The target is the Veg protein from Bacillota, with this sequence: MEKNRTLASIKRDLEGHVGEKVTLRANGGRKKILVNNGVLEGVYPSIFVVRLESDTQRTVTYSYSDVLTKTVQLYFAG

The starting antibody Fv, numbered sequentially along each chain, is: VH: EVKLEESGGGLVQPGGSMKLSCVASGITFSKSWMSWVRQSPEKGLEWVAEIYTKATDYATHYAASVKGRFTISRDDSKSSVYLQMNNLRPEDTGIYYCTTPRPGGGMLEYWGQGTSLTVSS VL: DIVLTQSPASLAVSLGQRATISCRASESFGPRSSQLMNWFQQRPGQPPKLLIYAASKLESGVPARFSGSGSGTDFSLNIHPMEEDDTAMYFCQQILQLPYTFGGGTKLEIK

Modelled complex:
């Protein structure tokens, strides 16, 4: 039995973490891994938004497909 | 039913101070971040400040036009958010709305009725 | 800062007709970020009320005669058919980056 994740289930999981600190590990291309800390600011129909701790004027956006394919991985403290 | 009720506005001279309050009900306040948005005829709607929750050690962000003069704070035991405004200027005149930003976990974005601030000599 | 330019500034529309309000952003939203545009309605004497989020999704309780669309720099709000209750100011808002900014507003009224 393998894990069954869907875009809807990923969105639902993230909805429970809105307002929490998160660490993002993302593939930046050209074998570059980007690690960012921030706050999960919002969960929208097709994307979610993280506000960066390093520059609080900035956000990054990812799709639920990015999570499903592990293009971005999210780690919550709690 | 979510309700946000602002208070504390009024008339103040330039250089003066004022503290706005907003009491929330119908939400899990301790898990909701809060913000202030103001509205004036000259500048329209302007985001002013936001304050996050205990999970971020109450992180705050401010619009450049108010940074250093305004301080947002909250008291979770009173379901209240505050805006301390110092060194007020005529351009700070407007209606100040308390808002719950972003329905992210199914929460709907809500606005209070607003409280009026006039900064005039 | 991202500047949102709404047009027209004022619009009068006959009952039952179509009203279209434009919002142009000073920076392009990426393909996935076009959902970071909202529309608000403000009736006289009332606070703003969320109508449309994620560029095209209706907020709970908003009639189906409202619709939103757009991507890149160009977004629009459409109202069809126009009804008396729709007399209000309409604002777009971007939440792509701080500071969150609003359009200058469009006054919509019955002709």
């Amino acid at each position: 039995m393998e894990k069954n994740r869907t875009l809807a289930s990923i969105k639902r999981d993230l909805e429970g973490h809105v307002g929490e600190k998160v660490t993002l590990r993302a593939n930046g291309g050209r074998k570059k891994i980007l690690v960012n800390n921030g706050v999960l600011e919002g969960v929208y129909p097709s994307i979610f938004v993280v506000r960066l701790e390093s520059d609080t004027q900035r956000t990054v956006t990812y799709s639920y497909s990015d999570v499903l394919t592990k293009t971005v991985q999210l780690y919550f403290a709690g | 039913e979510v309700k946000l009720e602002e208070s504390g506005g009024g008339l103040v001279q330039p250089g003066g101070s004022m503290k706005l309050s907003c009491v929330a009900s119908g939400i899990t306040f301790s898990k909701s971040w809060m913000s202030w948005v103001r509205q004036s005829p000259e500048k329209g709607l302007e985001w002013v400040a936001e304050i996050y929750t205990k999970a971020t050690d109450y992180a705050t962000h401010y619009a450049a036009s108010v940074k250093g003069r305004f301080t947002i704070s909250r008291d979770d035991s009173k379901s209240s958010v505050y805006l301390q405004m110092n060194n007020l200027r005529p351009e700070d005149t407007g209606i100040y709305y308390c808002t719950t930003p972003r329905p992210g976990g199914g929460m709907l974005e809500y606005w209070g009725q607003g409280t009026s601030l006039t900064v005039s000599s | 800062d991202i500047v949102l330019t709404q047009s027209p500034a004022s619009l009068a529309v006959s009952l039952g007709q179509r009203a279209t309000i434009s919002c142009r952003a000073s920076e392009s939203f990426g393909p996935r970020s076009s959902q970071l545009m909202n529309w608000f309605q403000q009736r006289p004497g009332q606070p703003p009320k969320l109508l449309i989020y994620a560029a095209s999704k209706l907020e709970s309780g908003v009639p189906a005669r409202f619709s939103g669309s757009g991507s890149g720099t160009d977004f629009s709000l459409n109202i069809h058919p126009m009804e008396e209750d729709d007399t209000a100011m309409y604002f777009c808002q971007q939440i792509l980056q701080l500071p969150y900014t609003f359009g200058g507003g469009t006054k919509l009224e019955i002709k």

Every structure and outcome here is a computational prediction, with nothing measured by experiment.

True or false: heavy-chain G105Y, in CDR-H3, would boost affinity? The starting design has no reliable pose, so the glycine has no known partner. False; predicted affinity goes down. The pose remains uncertain, and no contact explains the drop.

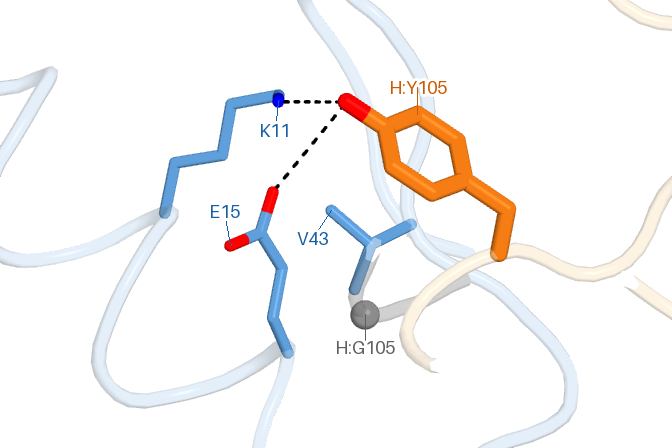
Heavy-chain G105Y near target K11, E15 and V43, with the old binder laid onto the new pose (old side chain gray, new one orange, target residues blue). Each close-up shows one of several predicted models, with close polar atoms joined by dashes; the text counts only contacts that most of the models share.

Does light-chain R32Y/Q35L make a worse binder than the starting design? Both residues sit in CDR-L1, with no dependable contacts. Yes, it is predicted to bind worse. Trading two polar side chains for greasier ones fails to settle the pose, and their effects cannot be separated.

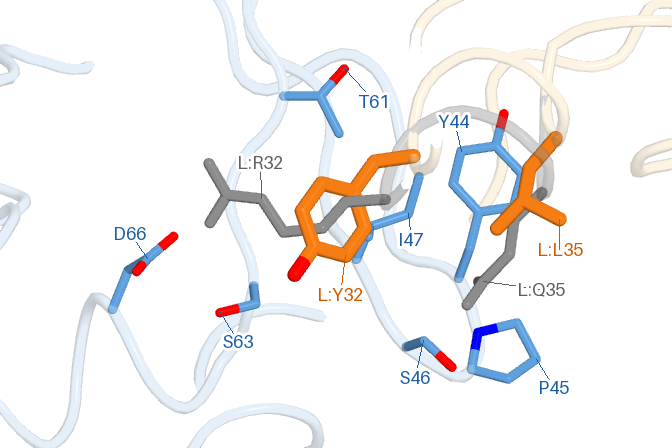
Light-chain R32Y/Q35L with target Y44, P45, S46, I47 and D66.

What does heavy-chain R102Y do to the interaction? This CDR-H3 arginine has no established partner either. The substitution loosens the modelled interaction, and the docking stays too uncertain to say why.

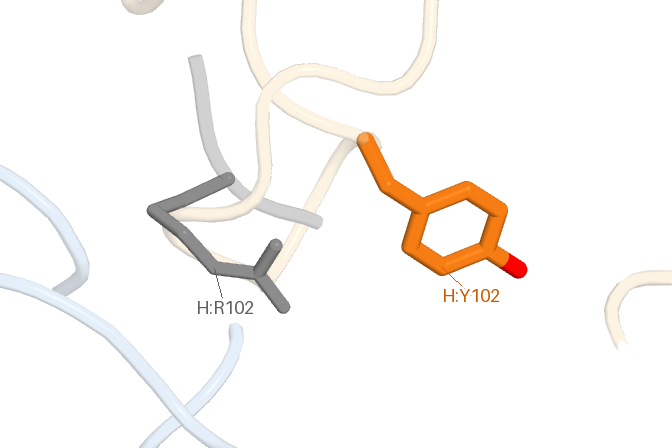
Heavy-chain R102Y, with the old binder laid onto the new pose and no target residue close enough to draw.

Should heavy-chain R102W, at that same unplaced arginine, go into affinity maturation? No; it seems to undermine predicted binding. Again no trustworthy pose emerges. With both aromatics falling short, the arginine's charge or flexibility may be useful.

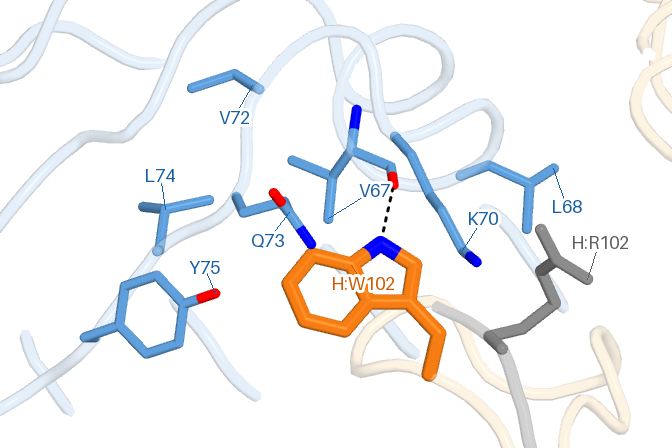
Heavy-chain R102W near target L68, K70, L74 and Y75, with the old binder laid onto the new pose.

Does light-chain S33A/L36Y favor binding or disfavor it? Neither CDR-L1 residue can yet be placed against the target. The prediction disfavors the pair. The complex is still unresolved, and the starting design remains the incumbent, the best so far.

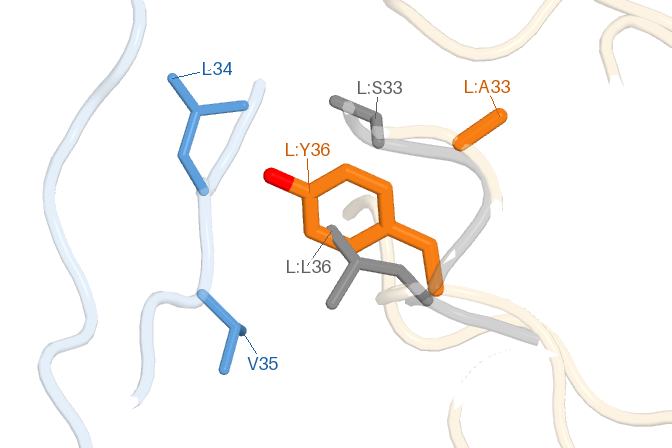
Light-chain S33A/L36Y near target L34 and V35, with the old binder laid onto the new pose.

True or false: heavy-chain Y52R would raise affinity? The tyrosine lies in CDR-H2, with no assignable contacts. True; predicted affinity rises sharply, and a credible pose appears. The arginine forms a salt bridge with target E41, despite lying near the like charge of target R51. Pairing with this acidic strand residue probably helps anchor the antibody. Y52R is carried forward in the new incumbent.

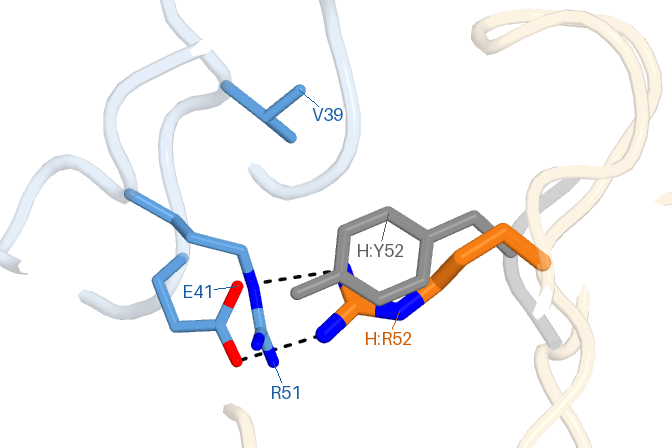
Heavy-chain Y52R with target V39, E41 and R51.

Is the binder worse after heavy-chain D57G and light-chain L36W/L96R? In the incumbent, D57 forms a salt bridge with target K21, L36 rests against target Y44, I47 and V49, and the backbone of L96, in CDR-L3, hydrogen-bonds to target T59. Yes, it is predicted to bind far worse, and the pose becomes unreliable again. Removing the salt bridge, crowding a hydrophobic patch or adding a charge could each be responsible.

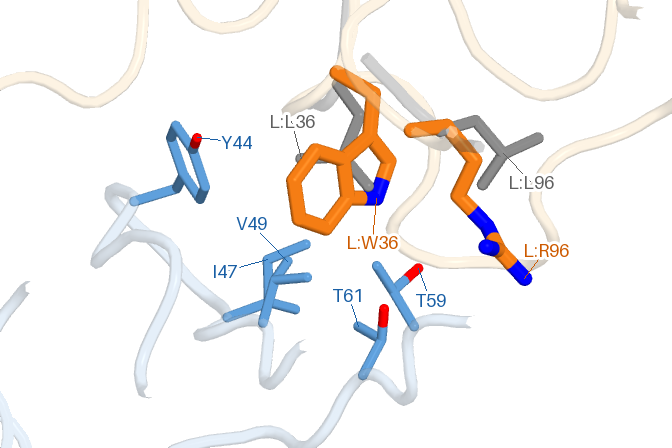
Light-chain L36W/L96R, laid onto the earlier pose, with target Y44, I47, V49, T59 and T61.

What does heavy-chain A55K do to the interaction? This CDR-H2 alanine only grazes target G19 and K21. The substitution loosens the predicted interaction. The lysine lies against target E20 and forms a salt bridge with it, so the contacts alone do not explain the loss. An exposed ion pair may not repay the cost of restraining a long side chain.

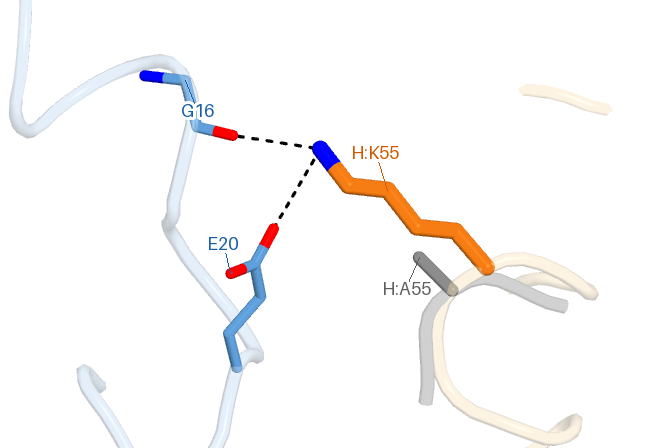
Heavy-chain A55K with target G16 and E20, the old binder laid onto the new pose.

Should heavy-chain T53N/P101K, together with light-chain Q35R, go into maturation? T53 in CDR-H2 and P101 in CDR-H3 make no lasting target contact, while Q35 lies along target P45, S46 and I47 and hydrogen-bonds to S46. Yes; the set boosts predicted binding and becomes the incumbent.

The pose shifts. Heavy-chain K101 takes over the salt bridge to target E41, also near target R51, while heavy-chain R52 now hydrogen-bonds to target Q57. Heavy-chain N53 stays out of contact, and light-chain R35 still touches target S46 and I47. The rearranged polar network may explain the gain, but no single substitution can claim it.

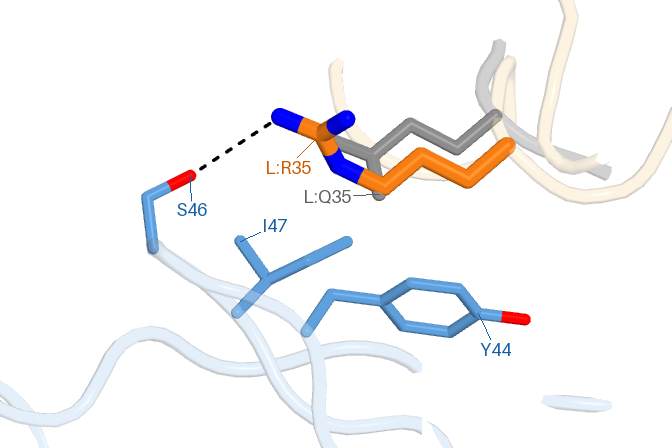
Light-chain Q35R with target Y44, S46 and I47, the old binder laid onto the new pose.

Does light-chain L98V favor binding or disfavor it? This CDR-L3 leucine nestles against target T56 and Q57 and shares a backbone hydrogen bond with T56. The model strongly disfavors the change. Valine contacts target R51 and Q57 instead, the pose moves, and backbone bonds to target T56, E41 and R51 disappear. A shorter, beta-branched side chain probably cannot hold the loop in the same register.

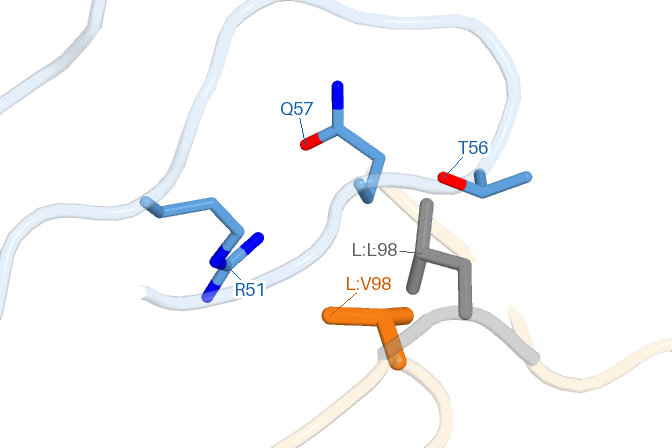
Light-chain L98V with target R51, T56 and Q57.

True or false: heavy-chain A55K/P103A would boost affinity? A55 still just brushes target G19 and K21, and P103, in CDR-H3, leans on target G19 and E41. False; predicted affinity falls. The lysine hydrogen-bonds to the backbone of target G16, while the alanine loses the proline's contacts. Either could contribute, though A55K has already fared poorly alone.

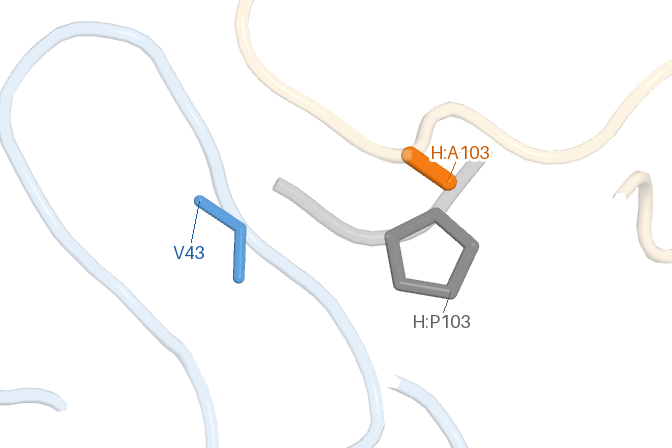
Heavy-chain P103A with target V43, the old binder laid onto the new pose.

Is the binder worse with heavy-chain A55K and light-chain E59A? A55 has only its glancing contacts, and E59, in CDR-L2, has no steady partner. Yes, it is expected to bind worse. The lysine again pairs with target E20, and light-chain A59 touches nothing consistently. The pose shifts and sheds backbone bonds to target E41 and R51, which may outweigh the new salt bridge.

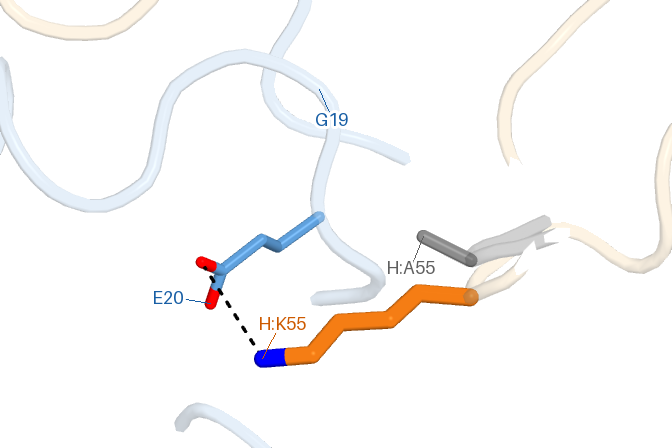
Heavy-chain A55K with target G19 and E20.

What does light-chain R35E do to the interaction? The arginine hydrogen-bonds to target S46 and rests on I47. Reversing its charge greatly loosens the modelled interaction. Glutamate makes much the same contacts with target P45, S46 and I47 as the original glutamine did, but heavy-chain R52 and H61 both let go of target Q57. The negative charge may be unwelcome here, or the cost may lie in those distant losses.

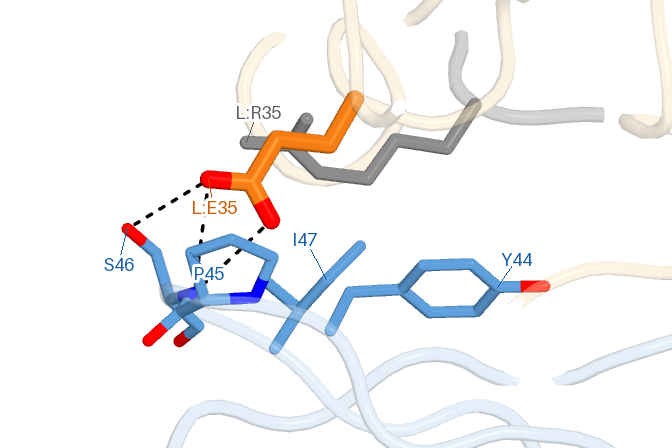
Light-chain R35E with target Y44, P45, S46 and I47.

Should light-chain G30S go into maturation? This CDR-L1 glycine makes no regular contact with the target. It is optional; predicted binding is about the same. Serine also stays clear, which probably explains the indifference, although light-chain L36 loses touch with target V49. The incumbent keeps its glycine.

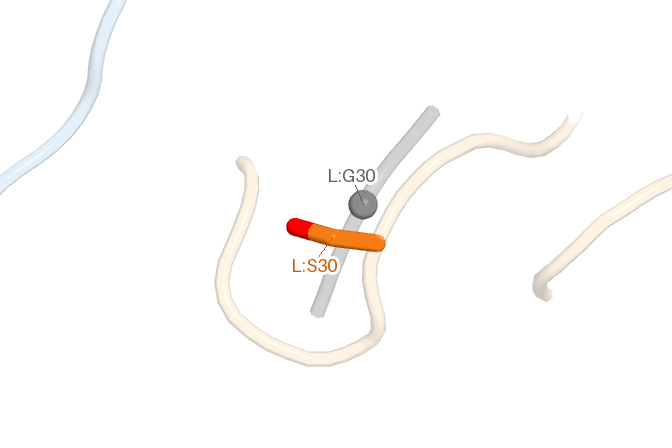
Light-chain G30S, with no target residue close enough to draw.

Does heavy-chain G106P with light-chain K57S favor binding or disfavor it? Neither G106 in CDR-H3 nor K57 in CDR-L2 holds a steady contact. The prediction favors the pair, which joins the incumbent. The proline settles against target Y44, while the serine stays out of contact. Heavy-chain G104 moves its backbone bond from target E41 to V43, and heavy-chain K101 and M107 engage target E41 through a backbone hydrogen bond and packing, respectively. Proline may stiffen the loop while offering its ring to the tyrosine, but it is not tested alone.

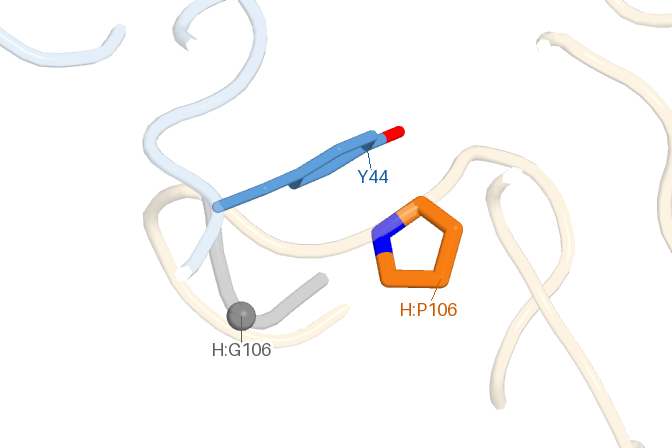
Heavy-chain G106P with target Y44, the old binder laid onto the new pose.

True or false: light-chain Y100P would increase affinity? This CDR-L3 tyrosine lies against target R51. False; predicted affinity drops steeply. Proline makes no lasting contact, and the backbone bond between heavy-chain G104 and target V43 is lost. An aromatic face suits arginine's flat, charged tip, so losing it is a likely cost, perhaps compounded by a distorted loop.

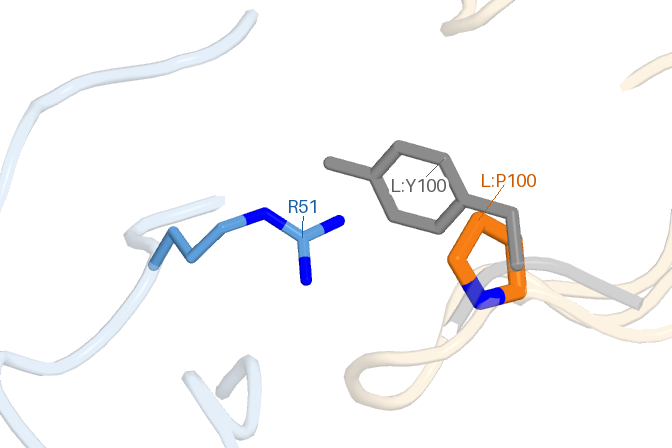
Light-chain Y100P with target R51.

The best design overall combines heavy-chain Y52R/T53N/P101K/G106P with light-chain Q35R/K57S. It has a confident modelled interface and is predicted to bind far better than the start: VH: EVKLEESGGGLVQPGGSMKLSCVASGITFSKSWMSWVRQSPEKGLEWVAEIRNKATDYATHYAASVKGRFTISRDDSKSSVYLQMNNLRPEDTGIYYCTTKRPGGPMLEYWGQGTSLTVSS VL: DIVLTQSPASLAVSLGQRATISCRASESFGPRSSRLMNWFQQRPGQPPKLLIYAASSLESGVPARFSGSGSGTDFSLNIHPMEEDDTAMYFCQQILQLPYTFGGGTKLEIK

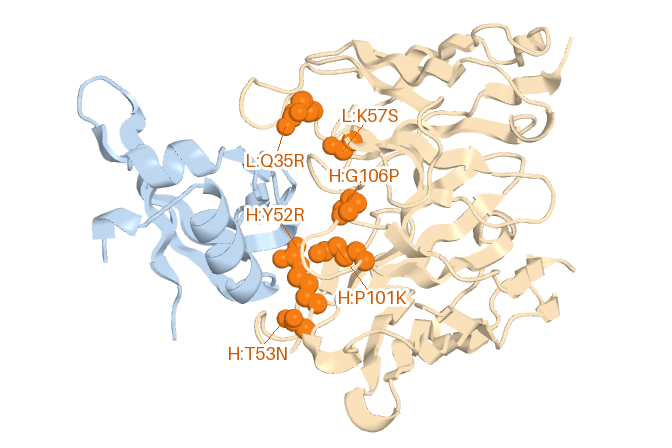
The final complex, with the target pale blue, the binder pale orange and side chains that differ from the start as orange spheres.

For this target, the predictions favor basic residues at heavy-chain 52 and 101, which end up hydrogen-bonding to target Q57 and the E41 backbone. They favor keeping light-chain L98 against target T56 and Q57, aromatic Y100 on target R51, and arginine rather than glutamate at light-chain 35.

The preferred model also covers target Y44 with heavy-chain P106 and light-chain Y53 and A54, and sets light-chain L36 against target V49, T59 and T61. Salt bridges join heavy-chain D57 to target K21, light-chain E27 to target R58, and light-chain R32 to target D66. Backbone bonds to target V43, T59 and T61 complete the fit, though none of these features is tested in isolation.

The predictions discourage lysine at heavy-chain 55, trimming the CDR-L3 side chains at 98 and 100, and the aromatic swaps tried before a pose was established. Above all, they favor preserving the loops' backbone pairing with the target over adding a local contact.